# Nanobody design against a bacterial DUF503 domain-containing protein

Target, a bacterial DUF503 domain-containing protein: MPAHCGVMTIELRFPEAQTLKDKRQVLHSLLDRLAARFNLSVAETDGNDLHQRAAIALACVANSPEHCREVLDKALALVESEPRAMVLSVEKEVG

Starting nanobody (residues numbered sequentially along each chain): QVKLQQSGGGLVQPGGSLRLSCAASESGFSIYPAGWYRQAPGNQRELVATISVTDSTNYADSVKGRFTISRDNAKNTVYLQMNNLEPGDTAVYYCNLVLRLRPGDFEDYWGQGTQVTVSS

This is the structural model for those sequences.
Amino acid sequence: MPAHCGVMTIELRFPEAQTLKDKRQVLHSLLDRLAARFNLSVAETDGNDLHQRAAIALACVANSPEHCREVLDKALALVESEPRAMVLSVEKEVG
Amino acid sequence: QVKLQQSGGGLVQPGGSLRLSCAASESGFSIYPAGWYRQAPGNQRELVATISVTDSTNYADSVKGRFTISRDNAKNTVYLQMNNLEPGDTAVYYCNLVLRLRPGDFEDYWGQGTQVTVSS
Repeated sequence: MPAHCGVMTIELRFPEAQTLKDKRQVLHSLLDRLAARFNLSVAETDGNDLHQRAAIALACVANSPEHCREVLDKALALVESEPRAMVLSVEKEVG
Repeated sequence: QVKLQQSGGGLVQPGGSLRLSCAASESGFSIYPAGWYRQAPGNQRELVATISVTDSTNYADSVKGRFTISRDNAKNTVYLQMNNLEPGDTAVYYCNLVLRLRPGDFEDYWGQGTQVTVSS
């Protein structure tokens, strides 16, 4: 019964944010929605002091690599649906 | 290094259409995230449309359903199709291309600006 782990790092821009508070409102809303919708570990991993940038990481465990990818792909779609954030890069690793 | 050349603006009547183009000077680049911004006199530059690295698009509320951002990676070109134009769309439009130099390190490139004027 092998377990598989998926990790995805997403780099974001918040093009309309004028302050750290503006960014954090969007970012925290996004992290909360990800955690509520998916069985994922989510965290901000970089850009804490930047008002228009952030990096987030998402991790999941599943019983197949295909299921890990499916969960991560759906999580990415949720992030992409946020009009106040712009996805700059996506790195995904499933093992 | 990368230069953005904009084209396609001009004077148009209300209800008309224009297509803006923004071409990168260096062939062989994959176009990273891109956007269109606009600035009317006396206002701050505002976001109009974005296209992400994964081709996901987002629009300002004032242009939804009328404007479409797209890109052609083979031509290193980003487009803004503007339909049903209104006088409130009058502005200088700027394209923006984000180049990823390395993880966490991004550089913005801006076009020179293209005037769009909507007037009867």

All structures and outcomes here are computed predictions, and none was measured in the lab.

## 1. S56->L

S56->L in CDR2 came out far behind the starting design in the prediction. The serine had rested against target E80 and hydrogen-bonded to its backbone. With leucine, the nanobody could not be placed reliably on the target. Leucine has no hydroxyl and may also have been too long for this spot.

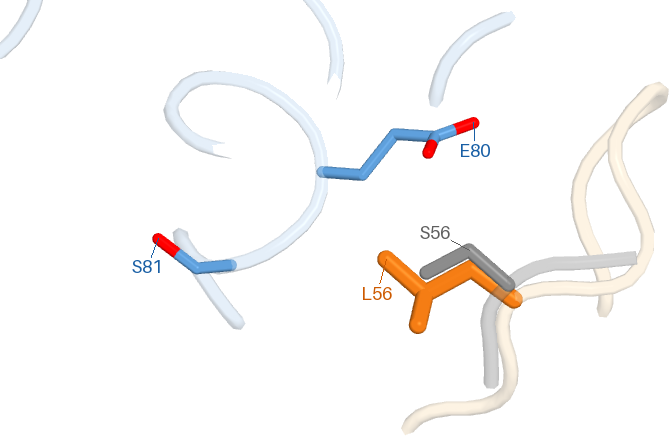
S56->L near target E80 and S81, with the old side chain in gray, the new one in orange and target residues in blue. Here and below, any dashes link polar atoms that lie close in one sampled model; the text follows the consensus of the predictions, so the two can differ.

## 2. N58->K

With N58->K, also in CDR2, predicted binding improved. Asparagine had only leaned on target P83. Lysine kept that contact and added hydrogen bonds to the backbone of target E80, E82 and A85. Its flexible chain apparently delivered a positive amino group to a pocket of carbonyl oxygens. This became the best design so far.

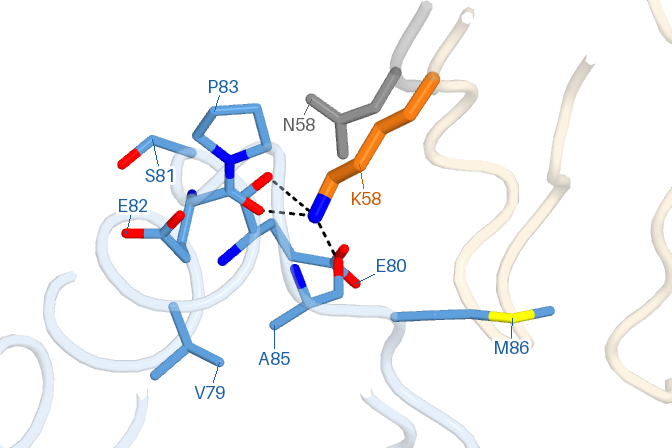
N58->K beside target E80, E82, P83 and A85.

## 3. R100->Y

The CDR3 mutation R100->Y reduced predicted binding. Arginine had formed salt bridges with target E11 and E91 while lying against S89. Tyrosine preserved only the S89 contact, suggesting that a neutral ring was a poor substitute for positive charge beside these glutamates. R100 stayed.

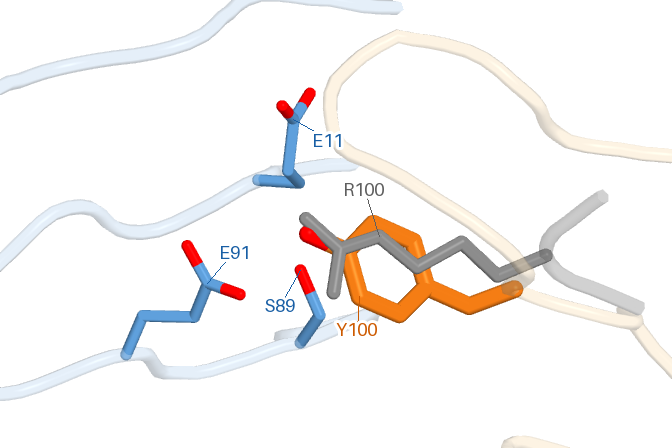
R100->Y with target E11, S89 and E91.

## 4. V53->F/V98->E

V53->F/V98->E fell far behind in the prediction and was dropped. The nanobody's V53, in CDR2, had made a backbone-to-backbone hydrogen bond with target V87 and touched V87, L88 and S89. V98, in CDR3, had only grazed target R13, R53 and L88. The variant gave no trustworthy complex. Phenylalanine may have disturbed the backbone pairing, or glutamate may have been costly to bury near L88, but the effects could not be separated.

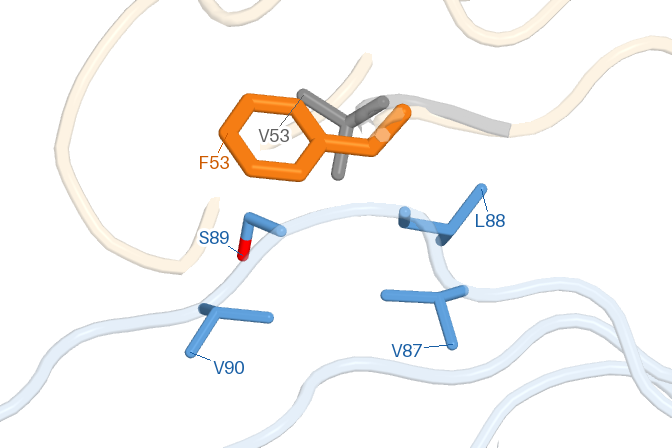
V53->F along target V87, L88, S89 and V90.

## 5. F106->G

Predicted binding dropped sharply with F106->G. This CDR3 ring had covered target E11, R53 and L88, and without it the model found no convincing binding mode. Glycine probably left a gap and loosened the loop, so F106 was kept.

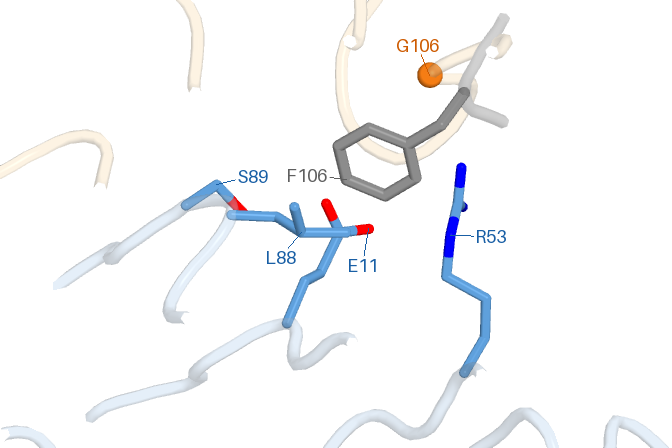
F106->G facing target E11, R53, L88 and S89.

## 6. K58->W

K58->W landed well behind the best design so far in the prediction. Tryptophan touched target P83 and E16 but lost lysine's hydrogen bonds to the backbone of E80, E82 and A85. Extra surface contact seemingly could not replace a charged donor, and lysine remained.

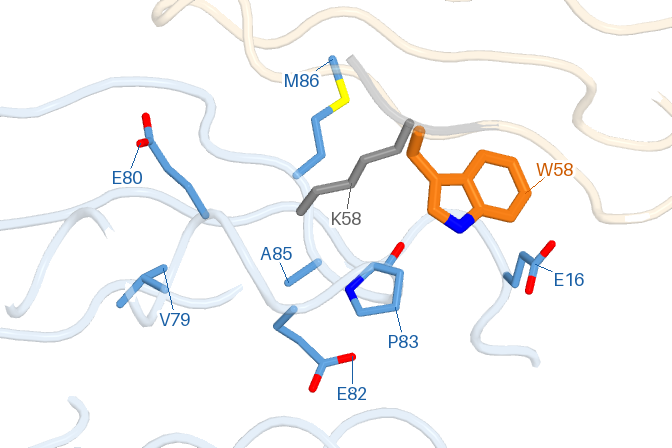
K58->W among target E16, E80, E82, P83 and A85.

## 7. D108->W

Making D108->W in CDR3 greatly reduced predicted binding. Aspartate had formed salt bridges with target R13 and R53, whereas tryptophan merely lay against them. Framework L47 also lost contact with target P15. Aromatic rings can stack with arginine, but this site appeared to prefer an opposite charge, so D108 stayed.

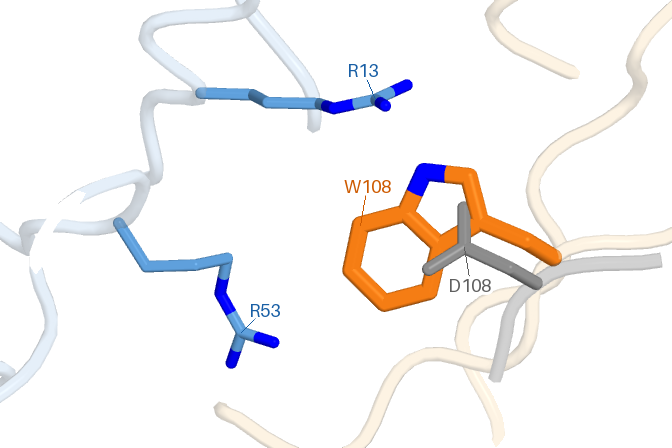
D108->W next to target R13 and R53.

## 8. K58->R/F106->W

The prediction put K58->R/F106->W far behind. No dependable arrangement emerged to replace lysine's bonds to the target's E80, E82 and A85 backbone or phenylalanine's contacts with E11, R53 and L88. Both mutations preserved the general chemistry but added bulk. Either could have caused crowding, and neither was kept.

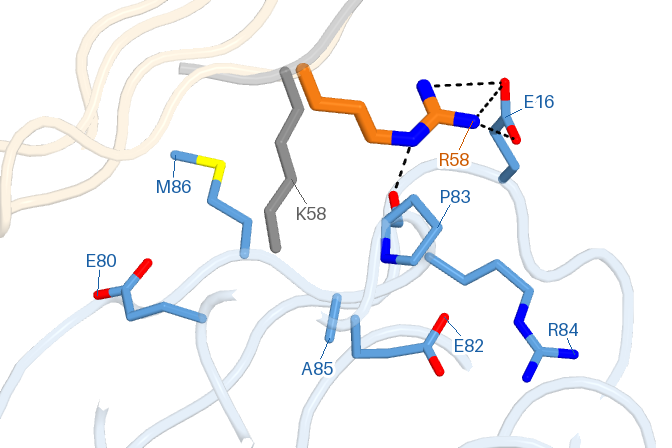
K58->R near target E16, E80, E82, P83 and A85.

## 9. S52->R/K58->A

For S52->R/K58->A, predicted binding was much reduced. The small CDR2 serine had sat against target V87, where arginine may not have fitted. Alanine, meanwhile, could not make lysine's hydrogen bonds to the target backbone. The variant's position on the target was uncertain, and the loss could not be assigned to one mutation. Both were discarded.

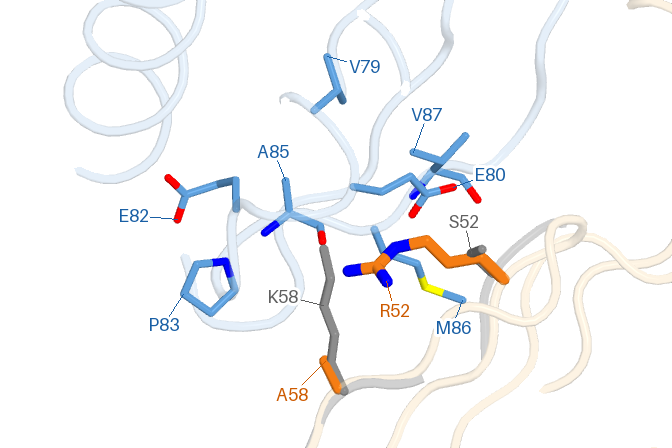
S52->R/K58->A laid onto the earlier design's pose, with target E80, E82, P83, A85 and V87.

## 10. G104->S

G104->S in CDR3 came out a long way behind in the prediction. Glycine had hydrogen-bonded to target E11 through its backbone. Serine also bonded to E11, but the nanobody's R100 lost its E11 salt bridge and its contact with target S89. Even a small side chain seemed to reshape the loop at a neighbor's expense, so glycine was retained.

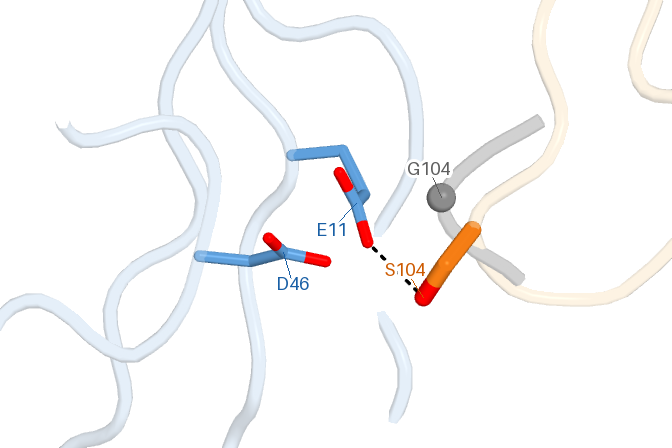
G104->S with target E11 and D46.

## 11. P33->F/V98->N

Predicted binding fell steeply with P33->F/V98->N, and the pair was set aside. P33, in CDR1, had rested on target L88, which V98 brushed along with R13 and R53. The variant could not be docked convincingly. A large ring at 33 or a polar amide at 98 might each have upset the fit around L88.

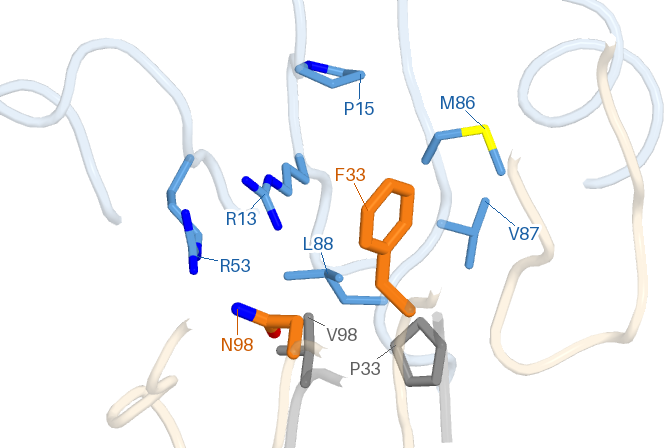
P33->F/V98->N around target R13, R53, M86 and L88.

## 12. R100->P

R100->P came out behind in the prediction and was not kept. Proline made no lasting contact with the target, giving up the salt bridges to E11 and E91. The nanobody's F106 picked up contact with target S89, which apparently did not compensate for the missing charge.

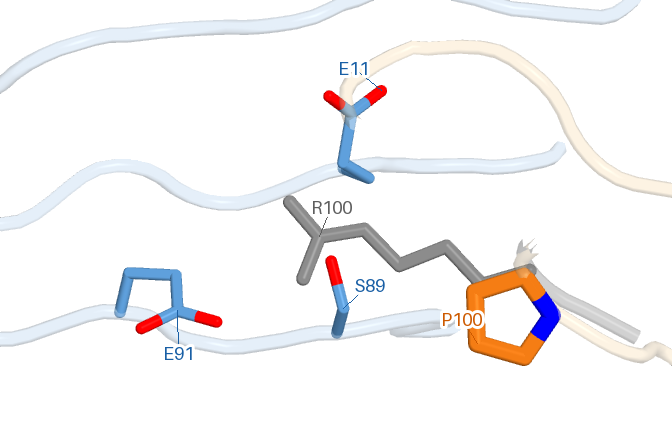
R100->P opposite target E11, S89 and E91.

## 13. R100->N

With R100->N, predicted binding was heavily reduced, so arginine again stayed. Like proline, asparagine held no stable target contact, while F106 came to touch target S89. This time the nanobody's G104 also lost its backbone hydrogen bond to target E11, which may explain the larger drop. A short, neutral polar group did not stand in for the salt bridges.

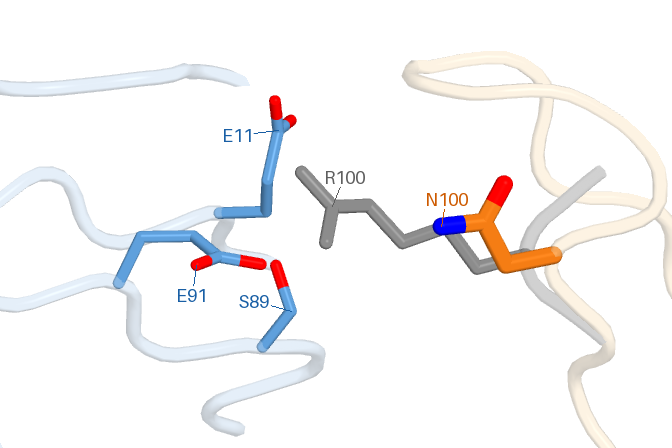
R100->N alongside target E11, S89 and E91.

## 14. V98->I

V98->I moved ahead in the prediction. Valine had scarcely reached target R13, R53 and L88, whereas isoleucine settled against R13, M86 and L88. Its extra carbon probably filled a gap in this largely hydrophobic patch while keeping valine's branched shape. The best design so far now carried K58 and I98.

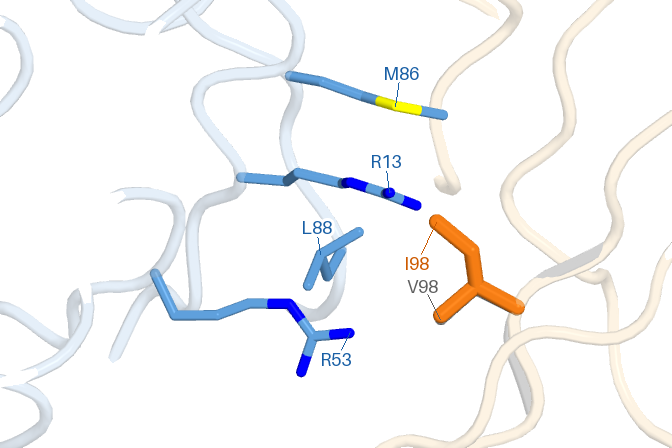
V98->I amid target R13, R53, M86 and L88.

## 15. F106->Y

F106->Y left predicted binding essentially unchanged. Tyrosine maintained the ring's contacts with target E11, R53 and L88 and added hydrogen bonds to E11 and S89, while the nanobody's V53 lost touch with S89. The new bonds may only have repaid the cost of taking a hydroxyl out of water. The mutation was not carried forward here.

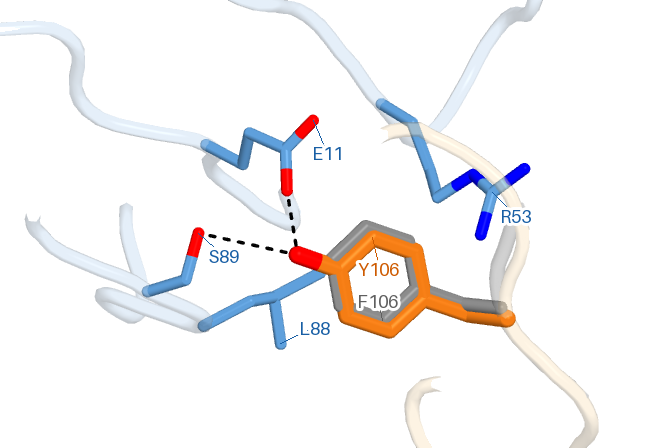
F106->Y with target E11, R53, L88 and S89.

## 16. S56->V/F106->Y

S56->V/F106->Y improved predicted binding, and both mutations were kept. By this stage S56 only skimmed target E80, and valine made fuller contact with it. Tyrosine again hydrogen-bonded to target E11 and S89 and covered E11, R53 and L88. Since F106->Y alone had made no real difference, the gain likely came from valine or from the combination. Valine is more compact than leucine, which may explain their different results at 56, although leucine was tried in an earlier background.

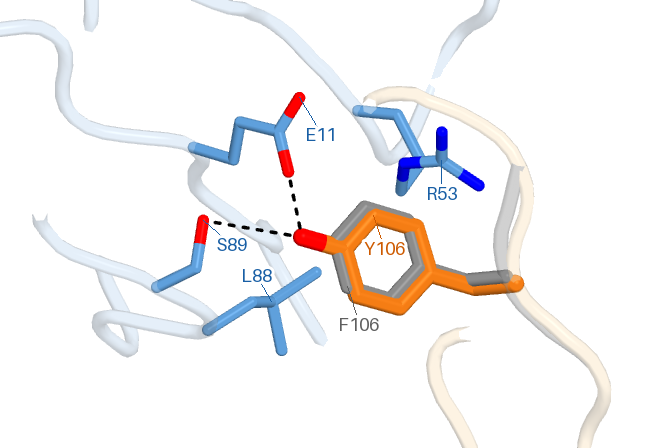
F106->Y in the double variant, beside target E11, R53, L88 and S89.

## The resulting design

The best design overall carried S56->V/N58->K/V98->I/F106->Y. It came out far ahead of the starting nanobody in the prediction, with moderate confidence in the modelled interface.

Final sequence: QVKLQQSGGGLVQPGGSLRLSCAASESGFSIYPAGWYRQAPGNQRELVATISVTDVTKYADSVKGRFTISRDNAKNTVYLQMNNLEPGDTAVYYCNLILRLRPGDYEDYWGQGTQVTVSS

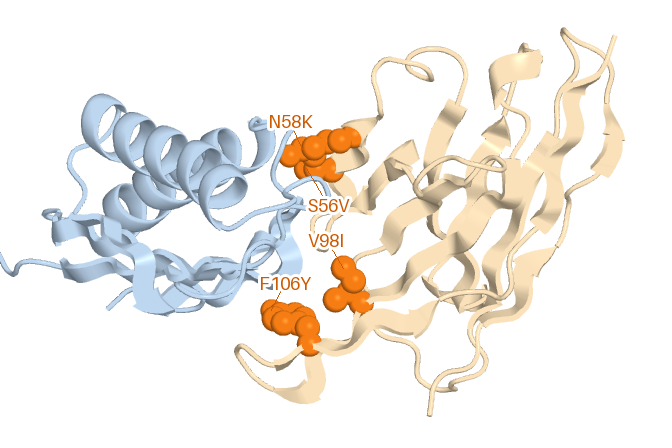
The whole final complex, with the target in pale blue, the nanobody in pale orange and side chains that differ from the start as orange spheres.

## What this target wants from a binder

Around CDR2, the predictions favored lysine at 58 to hydrogen-bond with the target's E80, E82 and A85 backbone. The best design also had compact valine at 56 against target E80, T54 hydrogen-bonded to E80, and the backbone of V53 paired with target V87.

Over target M86 and L88, they favored closely fitting nonpolar side chains: isoleucine at 98 and a ring at 106, with phenylalanine and tyrosine about equal in a direct comparison. Around that patch they favored complementary charges, with the binder's R100 facing target E11 and E91, and its D108 facing target R13. Glycine at 104 appeared to keep R100 in position.

The predictions argued against neutral replacements at 100, tryptophan at 58 or 108, leucine at 56, serine at 104 and glycine at 106. Larger residues at 33, 52, 53 and 106, polar ones at 98, and arginine or alanine at 58 appeared only in double variants that fared badly, so their individual effects remained uncertain.